The target is a TetR family transcriptional regulator from Streptococcus.

Target sequence: MNVRSHILDSAQELIYQNGFEATSISDITAAAKVGKGQLYHYFSSKKQIGLEVTDQLLADWQKELLENILKDSSQPQRNIGKMLDWICHAHEDQSIYYGCPVGNLIVELSTKDKDFQERLKSFIQDWQMALAANLSQLHPDWTKTKAQTEAKALIAQIQGALVLLKLSQNFNTLTELMDNLRQKCLNS

Starting minibinder sequence: MIRLEDLSPANRARYDALYAIYEARGPGSTSAKMEALDLLESAGVDPSTWPPKFQESLRRFDR

A model of the two together, with the target as the first chain:
Amino acid sequence: MNVRSHILDSAQELIYQNGFEATSISDITAAAKVGKGQLYHYFSSKKQIGLEVTDQLLADWQKELLENILKDSSQPQRNIGKMLDWICHAHEDQSIYYGCPVGNLIVELSTKDKDFQERLKSFIQDWQMALAANLSQLHPDWTKTKAQTEAKALIAQIQGALVLLKLSQNFNTLTELMDNLRQKCLNS
Amino acid sequence: MIRLEDLSPANRARYDALYAIYEARGPGSTSAKMEALDLLESAGVDPSTWPPKFQESLRRFDR
Repeated sequence: MNVRSHILDSAQELIYQNGFEATSISDITAAAKVGKGQLYHYFSSKKQIGLEVTDQLLADWQKELLENILKDSSQPQRNIGKMLDWICHAHEDQSIYYGCPVGNLIVELSTKDKDFQERLKSFIQDWQMALAANLSQLHPDWTKTKAQTEAKALIAQIQGALVLLKLSQNFNTLTELMDNLRQKCLNS
Repeated sequence: MIRLEDLSPANRARYDALYAIYEARGPGSTSAKMEALDLLESAGVDPSTWPPKFQESLRRFDR
């Protein structure tokens, strides 16, 4: 792994755990075991680092969630179940539940910086569209508008569940709420 | 049921590759974990021979 990627990965972990505003350049240099001169060789500002962390996170989700799970909507029950399982598995091995890495950035930065807000908004729209395609297959009697609205509601409920996991610090909170969402979505 | 060590050479190679991605904790690690779990279940591998963290996952997601 090259030095630039190591700095970026170190920043991503710190931003996930502590938030963007609370993470300093000094925090990143200490975690990455580099000097400030080395860091500024690769990055011009903390904001550049933050935007690249955001882009890296969203690219990972585009691949893992949208492309690998939701894109082929021909098996909508399987896909929705795998999405909910993927979310649970992503948190299972954590010792502290920091919440949704995407959701955390939305909450912190959407009112603070248009560049972050636009990236996060674009991703949420892509997720909503992929999920609506699956919901339309599962509910052929729904209009396109109904499927889009229900997809947005499901995303909101997933984000709410991850907020409550963060509050409870009990993994059962997440599995119970995801099981509830699974029953509502697949039995409705 | 078979033991983990009794996986066919093809399944063992696939499992080992997925487990390595999972252990690295980088991009794709969550999906690799889920694929490895699916492989063990579909091959009929006795859960008592699974890695401890995978046994914990089975208990937590048992439906």

All structures and binding outcomes here are computational predictions, and none has been measured.

In the variant with binder mutations Thr30→Ala and Phe61→Tyr, predicted recognition of the target is poorer. Thr30, in helix 2, lies against target Trp86, His89 and Ala90, and alanine no longer reaches Trp86. Phe61, in helix 3, touches target Cys88, His89 and Phe171, whereas tyrosine keeps only Cys88. Both mutations give up contact with aromatic rings, so either could be responsible. The starting design stays.

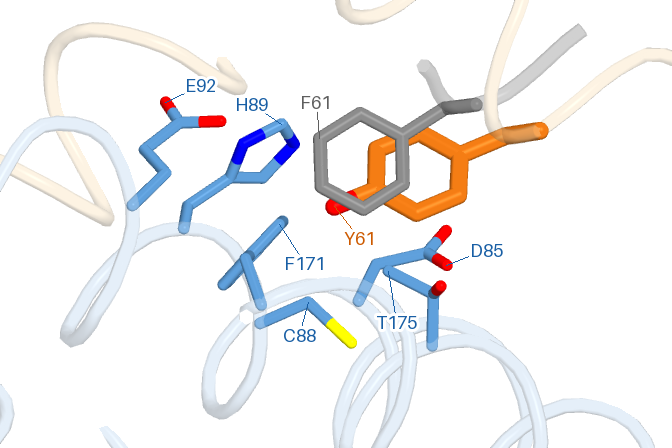
Binder Phe61→Tyr near target Cys88, His89 and Phe171, with the old side chain gray, the new one orange and target residues blue. These views use one predicted model apiece and draw its polar contacts as dashes; the text follows the consensus of the predictions, so the two can differ.

The Ser31→Thr variant is predicted to form a tighter complex with the target than the starting design does. At this helix 2 position, both side chains hydrogen-bond to target Glu64 and Trp86. Threonine's extra methyl group may steady the hydroxyl, although the only added contact is elsewhere, between binder Arg63 and target Arg182. Thr31 is carried forward.

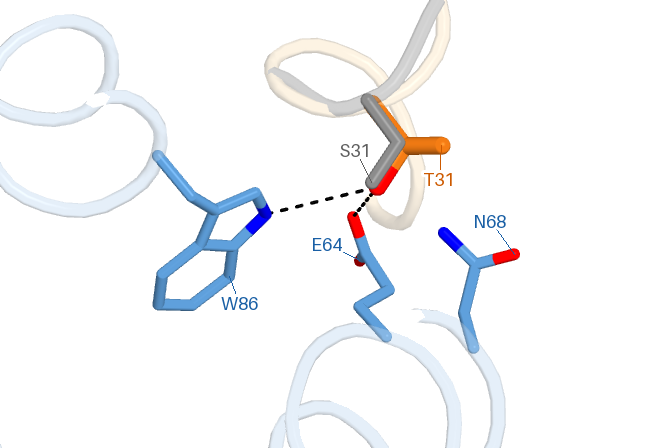
Binder Ser31→Thr beside target Glu64, Asn68 and Trp86.

Here Thr30→Gln sharply lowers predicted binding relative to the best design so far. Glutamine still touches target Trp86, His89 and Ala90, but binder Lys33 loses its hydrogen bond to target His89. The longer, polar side chain probably fits this spot poorly and disturbs its neighbor. Thr30 stays.

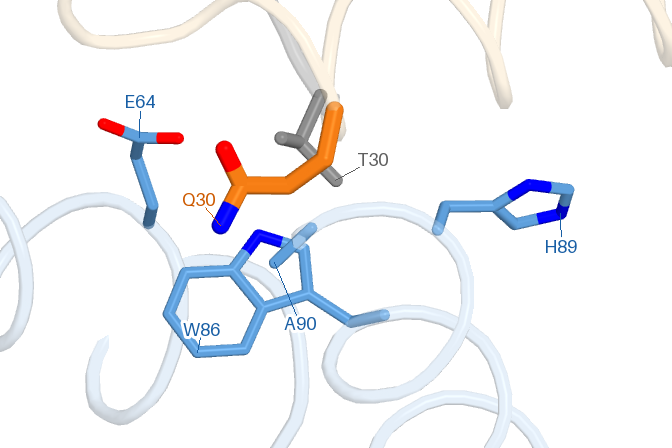
Binder Thr30→Gln among target Glu64, Trp86, His89 and Ala90.

With Thr30→Ser and Phe61→Ile, the binder is expected to rank far below the best design so far. Serine keeps threonine's partners and adds a hydrogen bond to the backbone of target Trp86. Isoleucine, however, gives up target Cys88, His89, Glu92 and Phe171 and only grazes Asp85. The binder shifts, and its Lys33 loses a hydrogen bond to target His89 and a salt bridge to Asp93. Losing the contacts at position 61 is a plausible cause, but the two effects cannot be separated. Neither mutation is kept.

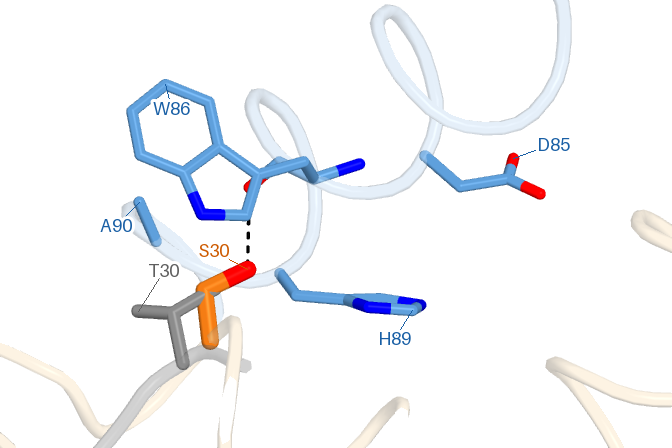
Binder Thr30→Ser with target Asp85, Trp86, His89 and Ala90.

Swap in Phe61→Leu and the modelled binder ends up binding much like the best design so far. Leucine retains target Cys88, His89 and Phe171, losing only Glu92. This suggests that a hydrophobic side chain of suitable shape can cover the patch without an aromatic ring. With no clear gain, Phe61 remains.

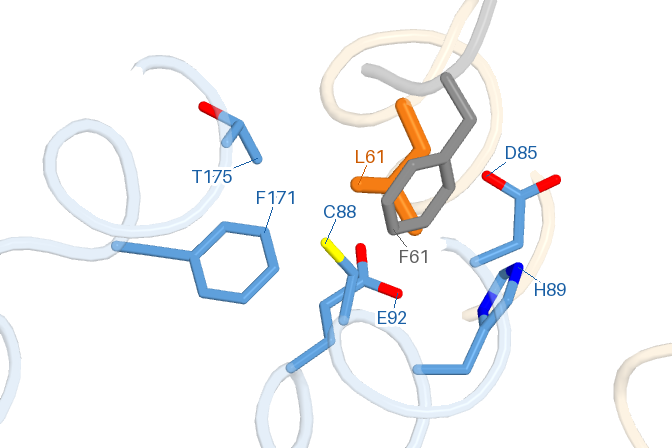
Binder Phe61→Leu near target Cys88, His89, Glu92 and Phe171.

The next variant carries Gly28→Ser and Met34→Phe, and it is predicted to be a far looser binder than the best design so far. Gly28, in a loop, only brushes target Glu64, while Met34, in helix 2, rests on target Asp85, Trp86 and His89. The variant cannot be placed reliably, so its contacts are unknown. A rigid ring may not fit where flexible methionine does, or the loop may need glycine's backbone freedom. Both mutations are dropped.

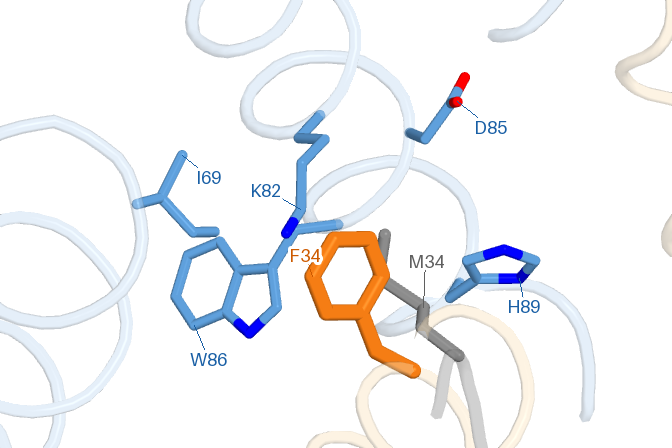
Binder Met34→Phe with target Lys82, Asp85, Trp86 and His89.

In the Lys53→Pro and Glu56→Val variant, computed recognition of the target is poorer than for the best design so far. Both positions are in helix 3. Proline removes the salt bridge from Lys53 to target Asp93, while position 56 just skims target Glu92 with either side chain. Binder Arg60 also stops packing against Glu92. The missing positive charge beside these acidic residues may explain the decline, though it is not tested alone. The pair is set aside.

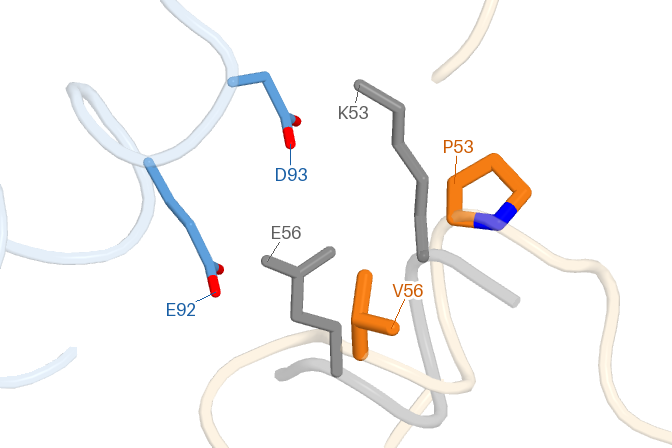
Binder Lys53→Pro and Glu56→Val opposite target Glu92 and Asp93.

Here Thr30→Asp and Lys53→Arg together greatly lower predicted binding. Beforehand, Thr30 sits against target Trp86, His89 and Ala90, and Lys53 pairs with target Asp93. Afterward, no dependable binding arrangement emerges. Arginine preserves the positive charge, whereas aspartate brings a charge into a largely nonpolar spot, which makes it the likelier culprit. Neither is retained.

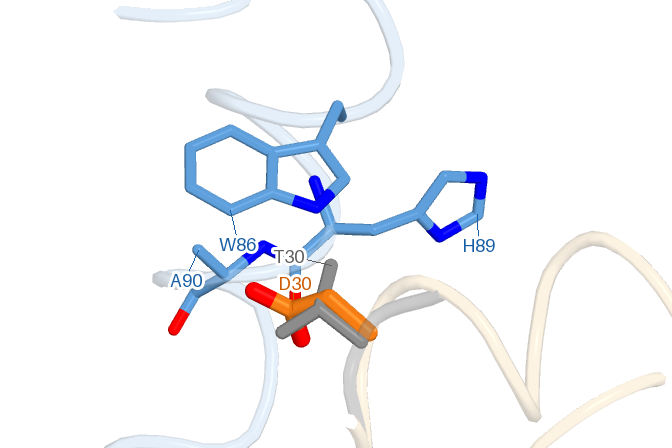
Binder Thr30→Asp, laid onto the earlier design's pose, with target Trp86, His89 and Ala90.

With Ser57→Thr and Leu58→His, the binder is expected to rank above the best design so far. In helix 3, Thr57 keeps serine's hydrogen bond to target Glu92 and now packs against it too. Position 58 has no lasting target contact before or after. Binder Lys33 gains a hydrogen bond to the backbone of target His89, and binder Lys53 a salt bridge to Glu92. These gains apparently outweigh binder Glu56 nearing the like-charged Glu92 and binder Arg63 leaving target Arg182. Both mutations are carried forward, and neither can be credited alone.

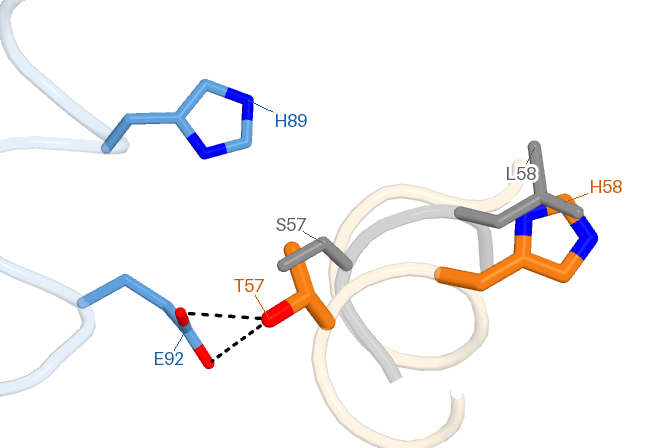
Binder Ser57→Thr and Leu58→His with target His89 and Glu92.

Swap in Pro27→Lys and Glu41→Ala and the result is a stronger predicted binder than the best design so far. Loop residue Pro27 touches only target Asp60, whereas lysine also reaches Gln56, and its charge should suit the aspartate. Position 41, in helix 2, makes no consistent target contact in either form. Elsewhere, binder Arg25 settles against target Asp93, while binder Thr31 loses its hydrogen bond to target Trp86. Either mutation may contribute, and both are kept.

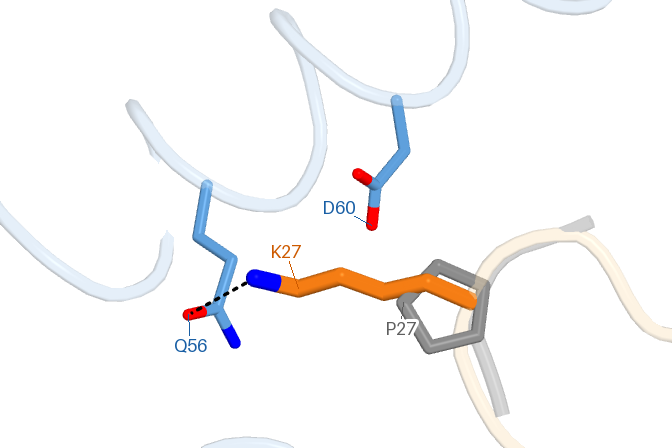
Binder Pro27→Lys beside target Gln56 and Asp60.

The mutation now under evaluation is Thr30→Met, and the result is a much looser predicted binder than the best design so far. Methionine keeps target Trp86, His89 and Ala90, and its backbone hydrogen-bonds to target Glu64. Binder Arg63 also gains a salt bridge to target Asp85. However, binder Arg25 loses its hold on target Asp93, and binder Lys33 its bond to the His89 backbone. As with glutamine, extra length seems to unsettle neighboring interactions, so Thr30 stays.

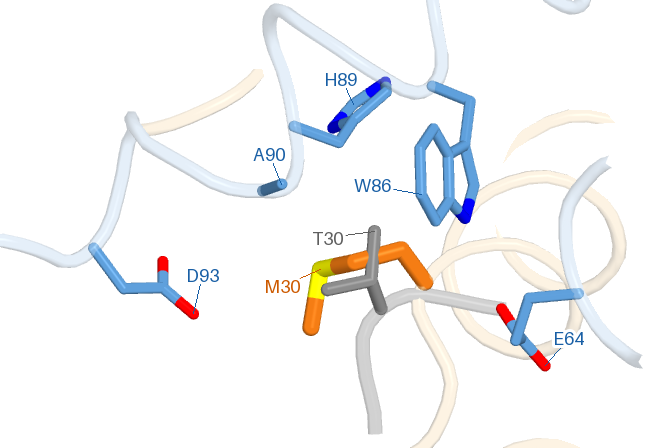
Binder Thr30→Met with target Glu64, Trp86, His89, Ala90 and Asp93.

In the Thr30→Tyr variant, modelled recognition is far poorer than for the best design so far. No trustworthy complex is obtained, so the new contacts cannot be read. The space threonine fills among target Trp86, His89 and Ala90 is probably too small for a phenol ring, and the mutation is discarded.

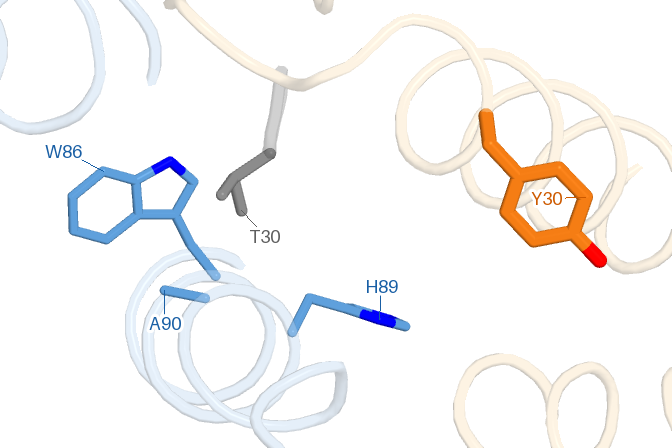
Binder Thr30→Tyr, overlaid on the earlier design's pose, with target Trp86, His89 and Ala90.

Here Tyr22→Leu and Leu37→Phe steeply lower computed binding. Tyr22, in helix 1, leans on target Asp93 and hydrogen-bonds to it, while Leu37, in helix 2, hardly reaches target His89. The variant's placement is uncertain. Leucine's side chain cannot supply tyrosine's hydrogen bond, and phenylalanine might crowd His89, so either could be at fault. Neither goes forward.

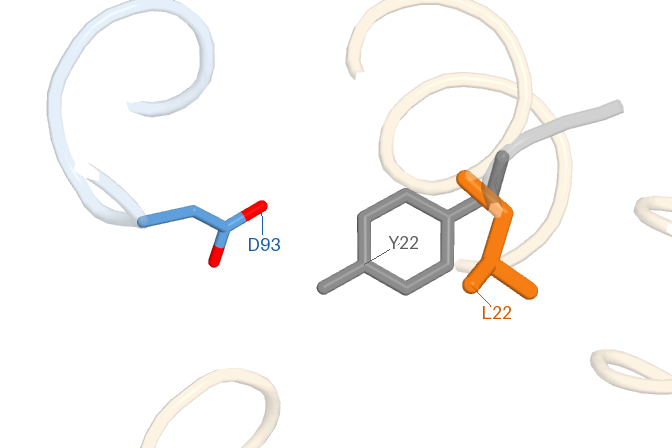
Binder Tyr22→Leu, superimposed on the earlier design's pose, beside target Asp93.

With Lys27→Arg and Arg63→Glu, the binder is expected to rank alongside the best design so far. Arg27 keeps lysine's contacts with target Gln56 and Asp60, adding a hydrogen bond to the first and a salt bridge to the second. At the binder's C-terminus, Glu63 loses arginine's salt bridge to target Asp179. Gain and loss may cancel, or both may matter little. The pair is not adopted.

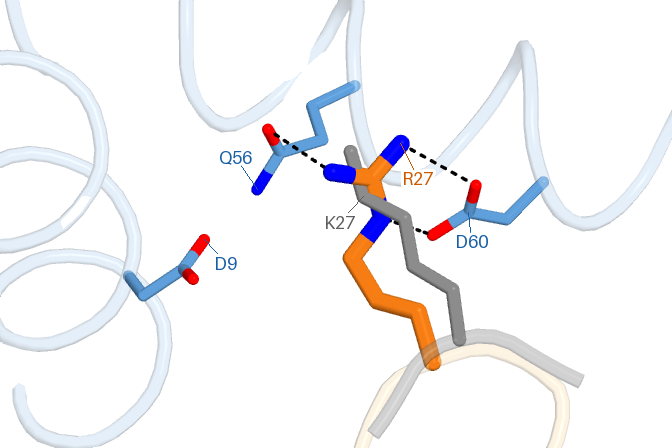
Binder Lys27→Arg near target Asp9, Gln56 and Asp60.

Swap in Lys33→Arg and the design ends up a much weaker predicted binder. From helix 2, lysine hydrogen-bonds to both the backbone and the side chain of target His89 and forms salt bridges with Glu92 and Asp93. Arginine loses the His89 side-chain bond and the Asp93 bridge, and binder Tyr22 and Arg25 stop packing against Asp93. Binder Thr31 regains its bond to target Trp86, evidently too little to compensate. Since the charge is unchanged, lysine's compact tip probably matters, and Lys33 stays.

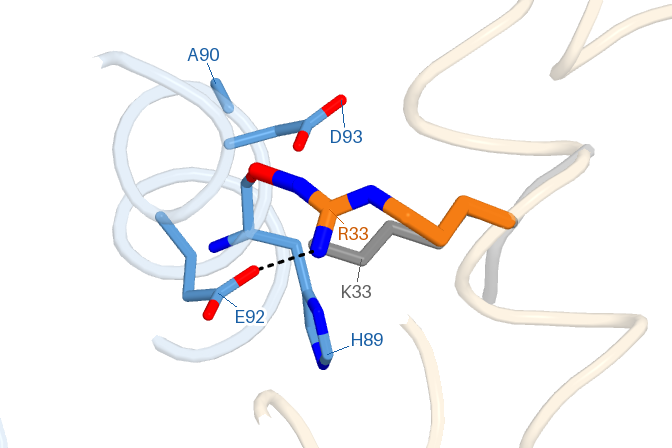
Binder Lys33→Arg among target His89, Ala90, Glu92 and Asp93.

The mutations evaluated next are Thr31→Phe and Arg60→Met, and the variant is predicted to bind far more loosely than the best design so far. Phe31 hydrogen-bonds to target Glu64 through its backbone and lies against Glu64, Asn68 and Ile69. In helix 3, Met60 loses all of arginine's contacts with target Glu92, Tyr97 and Phe171. The binder shifts: its Tyr22 and Arg25 lose contacts with target Asp93, and its Met1 lands on target Cys88, His89 and Phe171. Added bulk, lost charge or both could drive this, and neither mutation is kept.

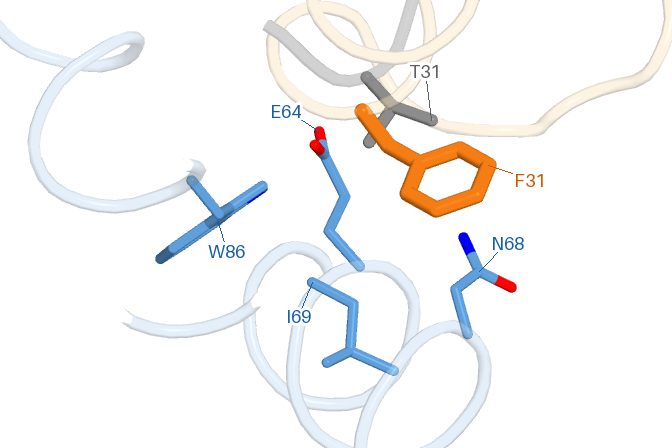
Binder Thr31→Phe with target Glu64, Asn68, Ile69 and Trp86.

The best design overall carries Pro27→Lys, Ser31→Thr, Glu41→Ala, Ser57→Thr and Leu58→His. It is predicted to bind far better than the starting design, with a confidently modelled interface.

Final sequence: MIRLEDLSPANRARYDALYAIYEARGKGSTTAKMEALDLLASAGVDPSTWPPKFQETHRRFDR

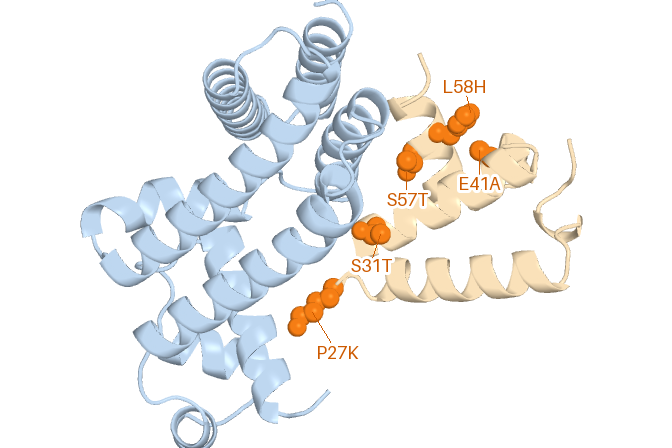
The final complex, with the target pale blue, the binder pale orange and side chains that differ from the start as orange spheres.

The predictions favor a binder that fits closely around target Trp86 and His89. Binder position 30 prefers threonine: glutamine, methionine and tyrosine each fare far worse, and alanine, serine and aspartate appear only in unsuccessful pairs. Position 31 favors threonine, which offers a hydroxyl to target Glu64. Binder Met34 adds flexible hydrophobic contact, and position 61 takes phenylalanine or leucine to cover target Cys88, His89 and Phe171.

Around the target's acidic Glu92 and Asp93, the predictions favor positive charges and hydrogen-bond donors. Binder position 33 needs lysine rather than arginine, supported by Tyr22, Arg25, Lys53, Thr57 and Arg60, and a basic residue at 27 appears to suit target Gln56 and Asp60. The evidence for these supporting roles comes from contacts and paired mutations. The changes to avoid are those that enlarge position 30, uncover the hydrophobic patch beneath position 61, or take partners away from target Glu92 and Asp93.